# Fitting a minibinder to a diguanylate cyclase domain

The surface covered by this binder consisted of helices and a neighboring stretch of loop and strand, with lysines and arginines set among nonpolar side chains. It belonged to a diguanylate cyclase domain-containing protein from Niallia.

Target sequence: MIKRQALYDTLTELPNRRYLYKTMSELIEFQNESHSFALLFIDIDDFKQINDSLGHKYGDRALKLLAARMKGSIRETDFLCRLGGDEFILIIKDMNTEHELENYAKRLLAIFNHPLRMDNKLYSISCSIGISIYPYHGRDIETLMQNADKIMYQMKKSGKNGYQITKQ

Starting minibinder, 73 residues: DEERRRRNRRRLAELRRELAEFLARYERRGGDEATIALIRGNIGAIDFVDDEDEEDLIAVVEELIRQLREAEQ

Computed backbone of the complex, before any changes:
């Protein structure tokens, strides 16, 4: 059995990057051609400002609290991981409609927009989400990741606190 | 401080039950998906909270429940 440290992020206890790649490789290798999955690249808006103004201890507390909220809200069949820093990946399996995907993204935004309270002070946090869909936006891990990352960055430039789905 | 931690954990357990009860009614009525996610997210926060954040989380969840009950009216 692989050690916990090899597959899990020590701060949030979510699956790490290595676990993500293992999961996606399995999905792509054993996927029925009729099934798709969505990759949501999630980045906390202005997280550097939180660390700079409050210190890394508060940044780490914010990450743990947000991870707990996300973990509680996702479906049992979905896969959530932390890549490092302020970046998270959510894999949504067995998607039926674009409407379902948009609703999922809106739910994530709501989780982030709900104020955090640390040492009796409220903090407003948001995120930017880029979405790619297997197989339409790529058939390998790197392509799906790159496309979701690119559109997430465009979301940040266009106003933050939102989502966009890869177009191509 | 053992007494405070025991009190905080008991309060969080009470709040978790209140959120779960509200969630069950709200889902049955076809409630808003963002609100459902918020309630489930706070249940998750209760399940994984560190000792140092317990009192703040209690305050956050108490306010959320108050808001949810007001909206139900």

All structures and binding effects described here came from computation, not measurement. Each round made substitutions in the running best and was judged against it.

## Around the target's H114 and R117

Round 1 paired N42D with L64W. With both, the complex was predicted to be more stable, and they were carried forward. On binder helix 2, N42 had only grazed the target's H114, whereas D42 hydrogen-bonded to it and formed a salt bridge with target R69. On helix 3, W64 rested against H114, which leucine had scarcely reached. Either substitution could have supplied the gain.

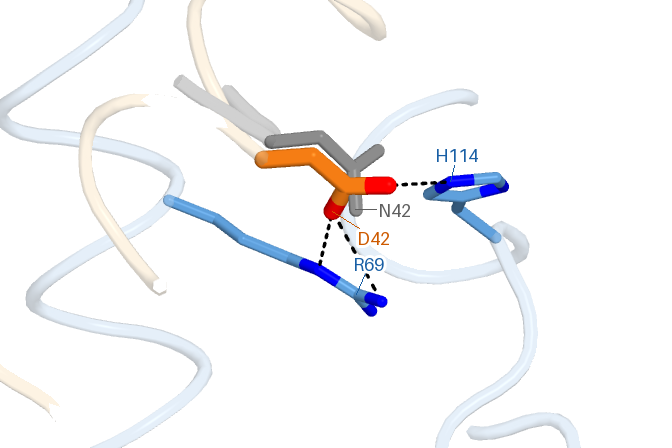
N42D beside R69 and H114, with the old side chain gray, the new one orange and target residues blue. These views use one predicted model apiece and draw its polar contacts as dashes; a bond that most other predictions lack is treated as absent in the text.

Round 2 introduced V60F on helix 3. The predicted outcome was a gain of affinity, and F60 joined the running best. Valine had touched the target's L116 and R117, while phenylalanine lay against H114, P115, R117 and L122. The broad ring probably covered this patch more fully.

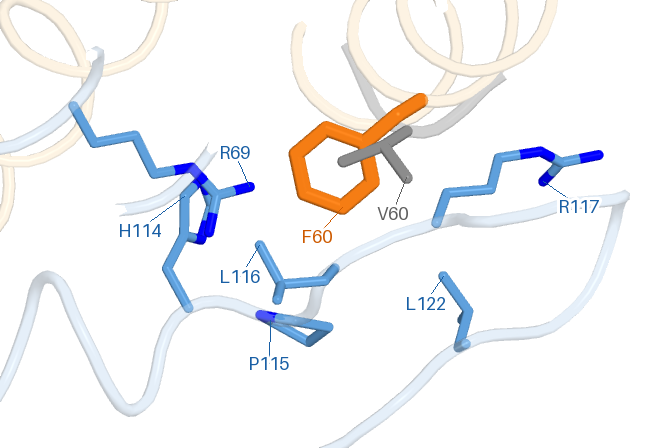
V60F among target residues H114, P115, L116, R117 and L122.

## Along binder helices 2 and 3

Round 3 combined R40L and D56E, which were estimated to diminish binding greatly. Binder R40 had leaned on target S73. Binder D56 had formed salt bridges with the target's R61 and R117 and hydrogen bonds to the backbone of D119 and N120. The variant could not be placed reliably. Glutamate's extra carbon may have upset that network, but R40L could also have been responsible.

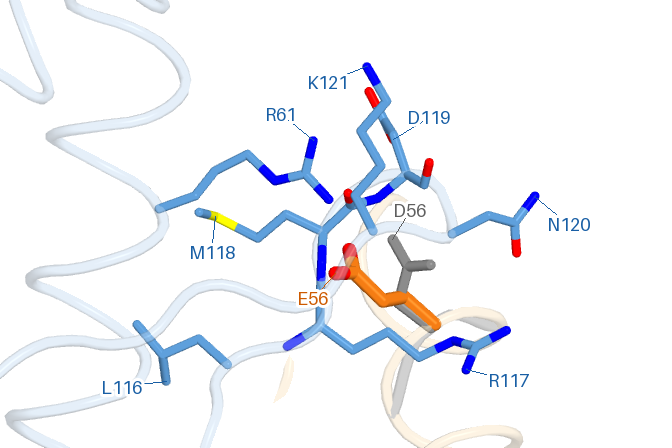
D56E laid onto the earlier pose, near target R61, R117, D119 and N120.

In round 4, G44N was computed to be highly unfavorable for binding. This helix 2 glycine had just brushed the target's A68 and G72, and no dependable arrangement emerged with asparagine. Glycine lets helices approach closely, so there may have been no room for the added side chain.

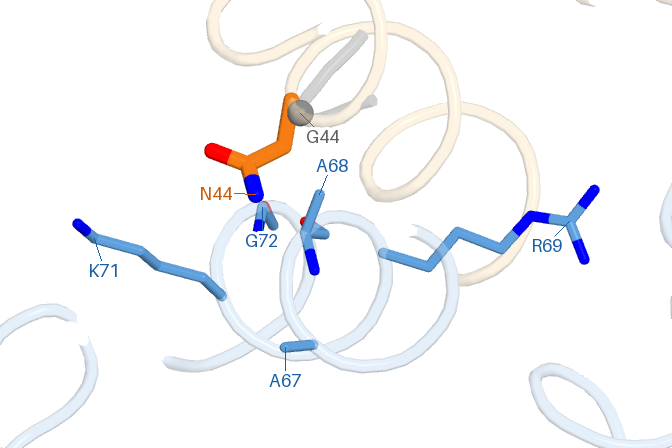
G44N laid onto the earlier pose, facing target A68 and G72.

E33Y, in round 5, was expected to impair binding severely. The helix 2 glutamate had formed a salt bridge with target R107, which neutral tyrosine could not reproduce. Lost charge or added bulk may have mattered, but the variant's position was too uncertain to tell.

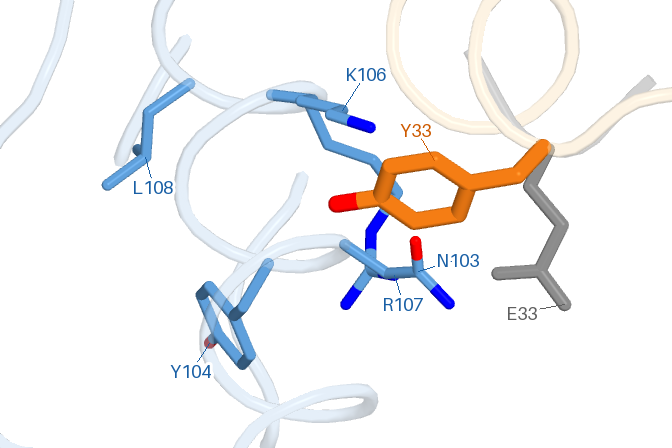
E33Y laid onto the earlier pose, near target K106 and R107.

Round 6 evaluated D42I with D56T. This binder was predicted to bind far more weakly than the running best and had no settled placement. Both substitutions removed carboxylates that had paired with target arginines, D42 with R69 and D56 with R61 and R117. That plausibly explained the loss, without showing each one's share.

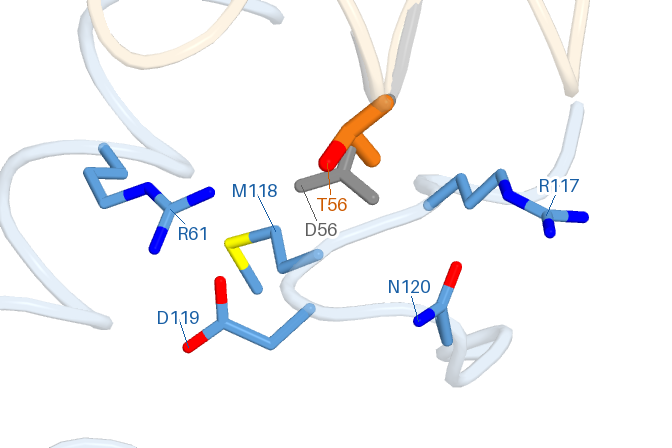
D56T laid onto the earlier pose, near target R61, R117, D119 and N120.

Round 7 brought D56I and F60V, and the modelled complex became much less stable. Its geometry was unresolved, but isoleucine could not offer the polar side-chain contacts of binder D56. Valine also undid round 2, removing the ring that had reached target P115 and L122.

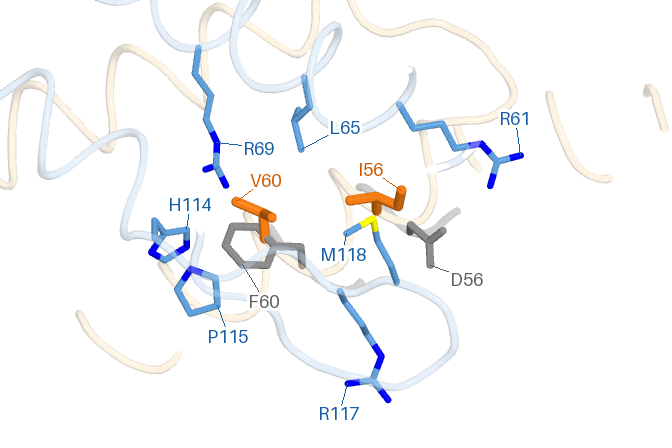
D56I and F60V with target R61, H114, P115 and R117.

## Binder helix 1

Round 8 tried R10A and R28A, which together were predicted to be roughly neutral for binding. Neither helix 1 position held a lasting target contact before or after. Binder E52 picked up contacts with target R61 and K64, to no evident benefit, and the round 2 design remained the running best.

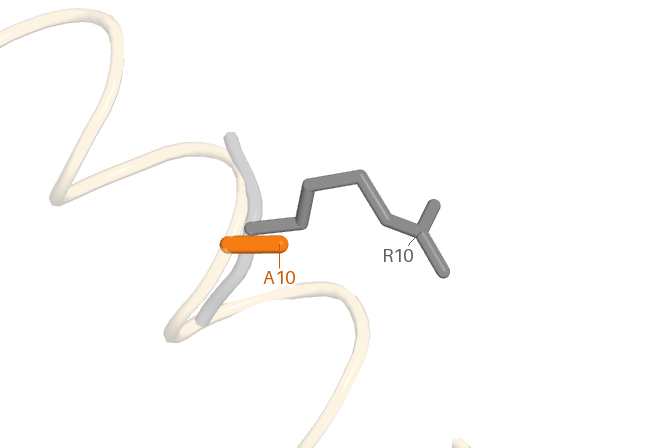
R10A, with no target residue near enough to draw.

## Across the target's helices and strand

In round 9, E33Q with A59D was expected to impair binding sharply. Binder Q33 only skimmed target R107, where glutamate had made a salt bridge, and binder E52 lost its bridge to target R61. D59, on helix 3, touched target R117 as alanine had, without forming a salt bridge. The lost charge pairs, or an acid added close to binder D56, could have been costly.

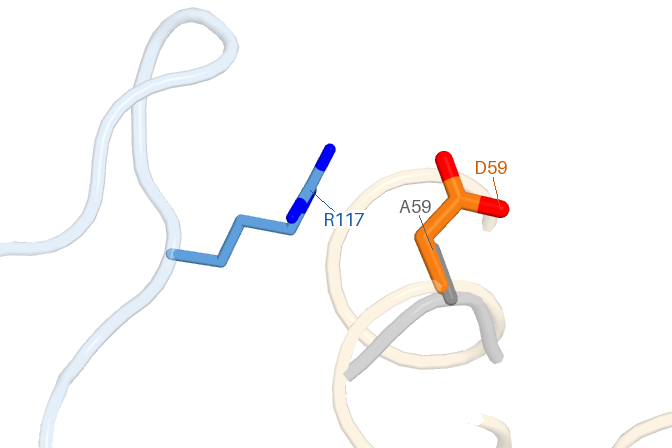
A59D beside target R117.

Round 10 evaluated the reversion W64L. This binder was computed to bind far more weakly than the running best, with no trustworthy orientation on the target. Tested alone, the reversion suggested that the tryptophan's broad contact with target H114 mattered in this design.

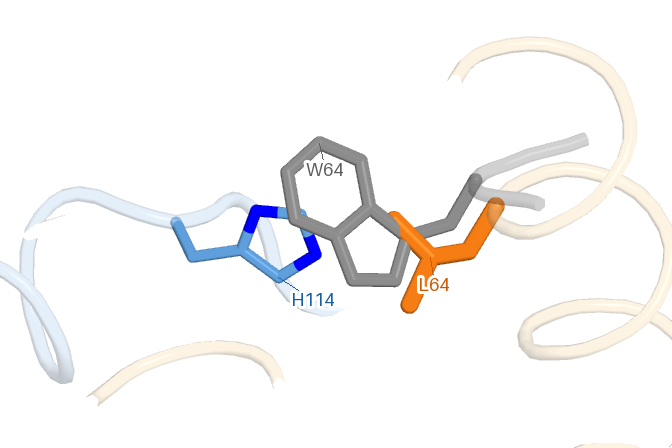
W64L beside target H114.

Round 11 joined G44N to F48K, giving a complex predicted to be much less stable and leaving the binder's placement unclear. F48, on helix 2, had lain against target A68 and K71, so lysine would have put like charges close together. However, G44N had already been damaging alone, so the cost of F48K remained unknown.

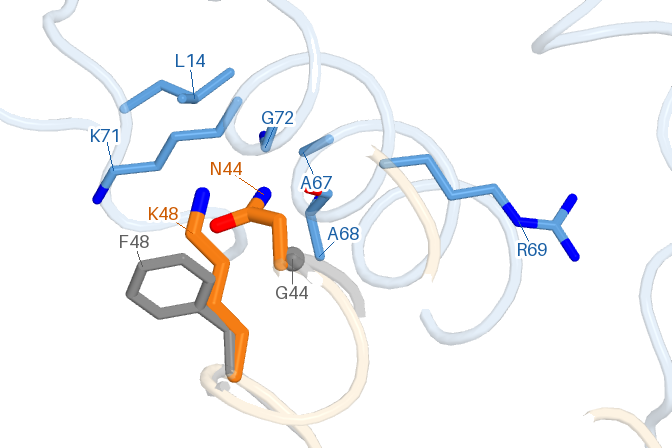
F48K and G44N laid onto the earlier pose, near target A68, K71 and G72.

Round 12 introduced A34N and A59V. The predicted outcome was higher affinity, and both were kept. On helix 2, alanine had only lightly touched target R107 and A110, whereas N34 settled against A110. Binder V59 retained the contact with target R117, and binder E52 gained packing against target R61. Modestly larger side chains may have improved the fit, though neither was tested alone.

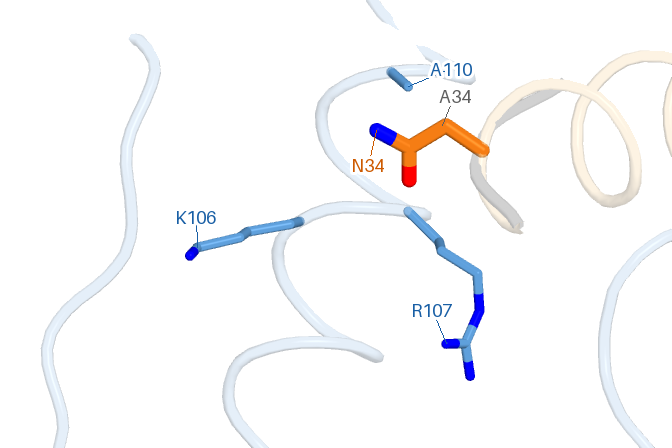
A34N near target K106, R107 and A110.

## Binder helix 2 and neighboring helix 1

In round 13, L38I was estimated to boost binding, and this design became the running best. Binder I38 kept leucine's contacts with target A110 and H114 but gave up I111. Binder A37 gained a backbone hydrogen bond to target S73, and binder E52 exchanged its salt bridge with target R61 for one with K64. Branching nearer the backbone may have subtly reseated helix 2.

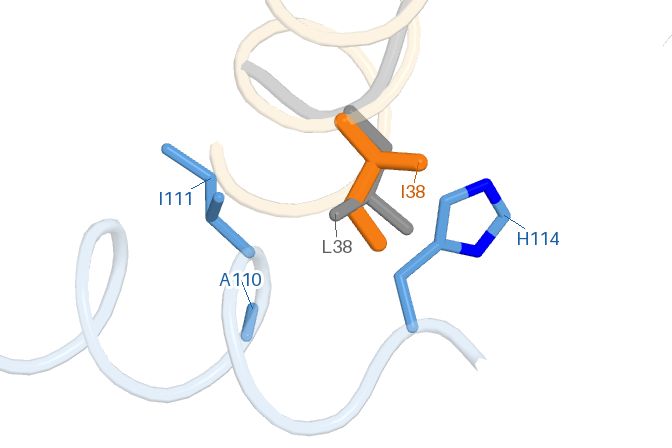
L38I with target A110, I111 and H114.

R28A, alone in round 14, was computed to be about neutral for binding and was not kept. As before, neither side chain at this helix 1 position engaged the target steadily.

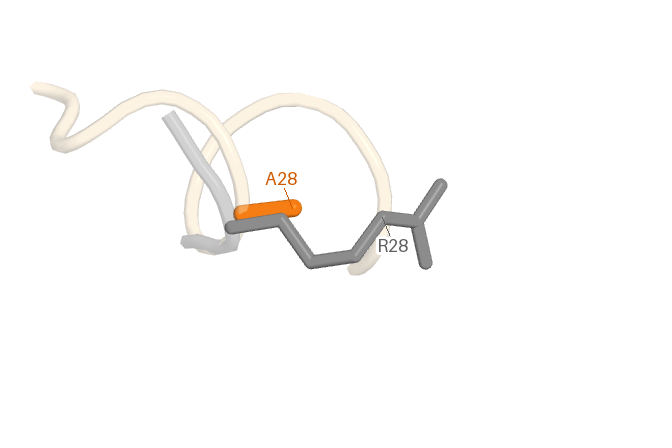
R28A, with no target residue within drawing range.

In round 15, A45L was expected to impair binding, and it was left out. The helix 2 alanine had sat at the edge of contact with target L65, A68 and R69, while leucine pressed against L65 and R69. Binder E33 gained a salt bridge to target R107 and binder E52 switched back to target R61, but the hydrogen bond to target S73 disappeared. The extra bulk may have nudged the helix out of place.

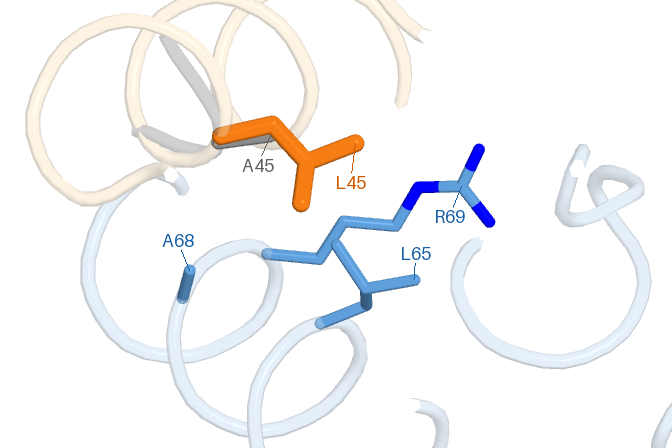
A45L facing target L65, A68 and R69.

## The interface as a whole

The best design came from round 13. It carried A34N, L38I, N42D, A59V, V60F and L64W, and was predicted to bind far better than the start, with a confidently modelled interface.

Final sequence: DEERRRRNRRRLAELRRELAEFLARYERRGGDENTIAIIRGDIGAIDFVDDEDEEDLIVFVEEWIRQLREAEQ

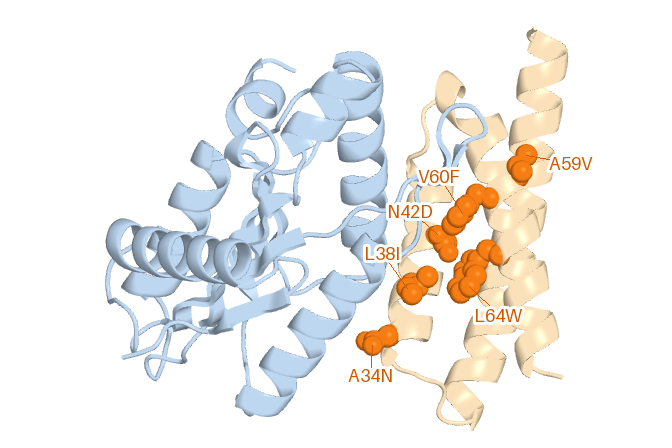
The final complex, with the target pale blue, the binder pale orange and side chains that differ from the start as orange spheres.

The predictions favored aromatic binder residues at 60 and 64, around the target's H114, and aspartates at 42 and 56, facing its R69, R61 and R117. Support for the aspartates came from contacts and paired substitutions only. Binder I38 suited the patch by target A110, the pair N34 and V59 helped, and F48 remained against target A68 and K71.

The predictions also favored keeping the binder's G44 and A45 small and E33 acidic, although E33 made no salt bridge in the final model. The two helix 1 arginines tested mattered little. The substitutions to avoid were those that crowded the closely facing helices, shrank the aromatic side chains or removed acids opposite the target's arginines.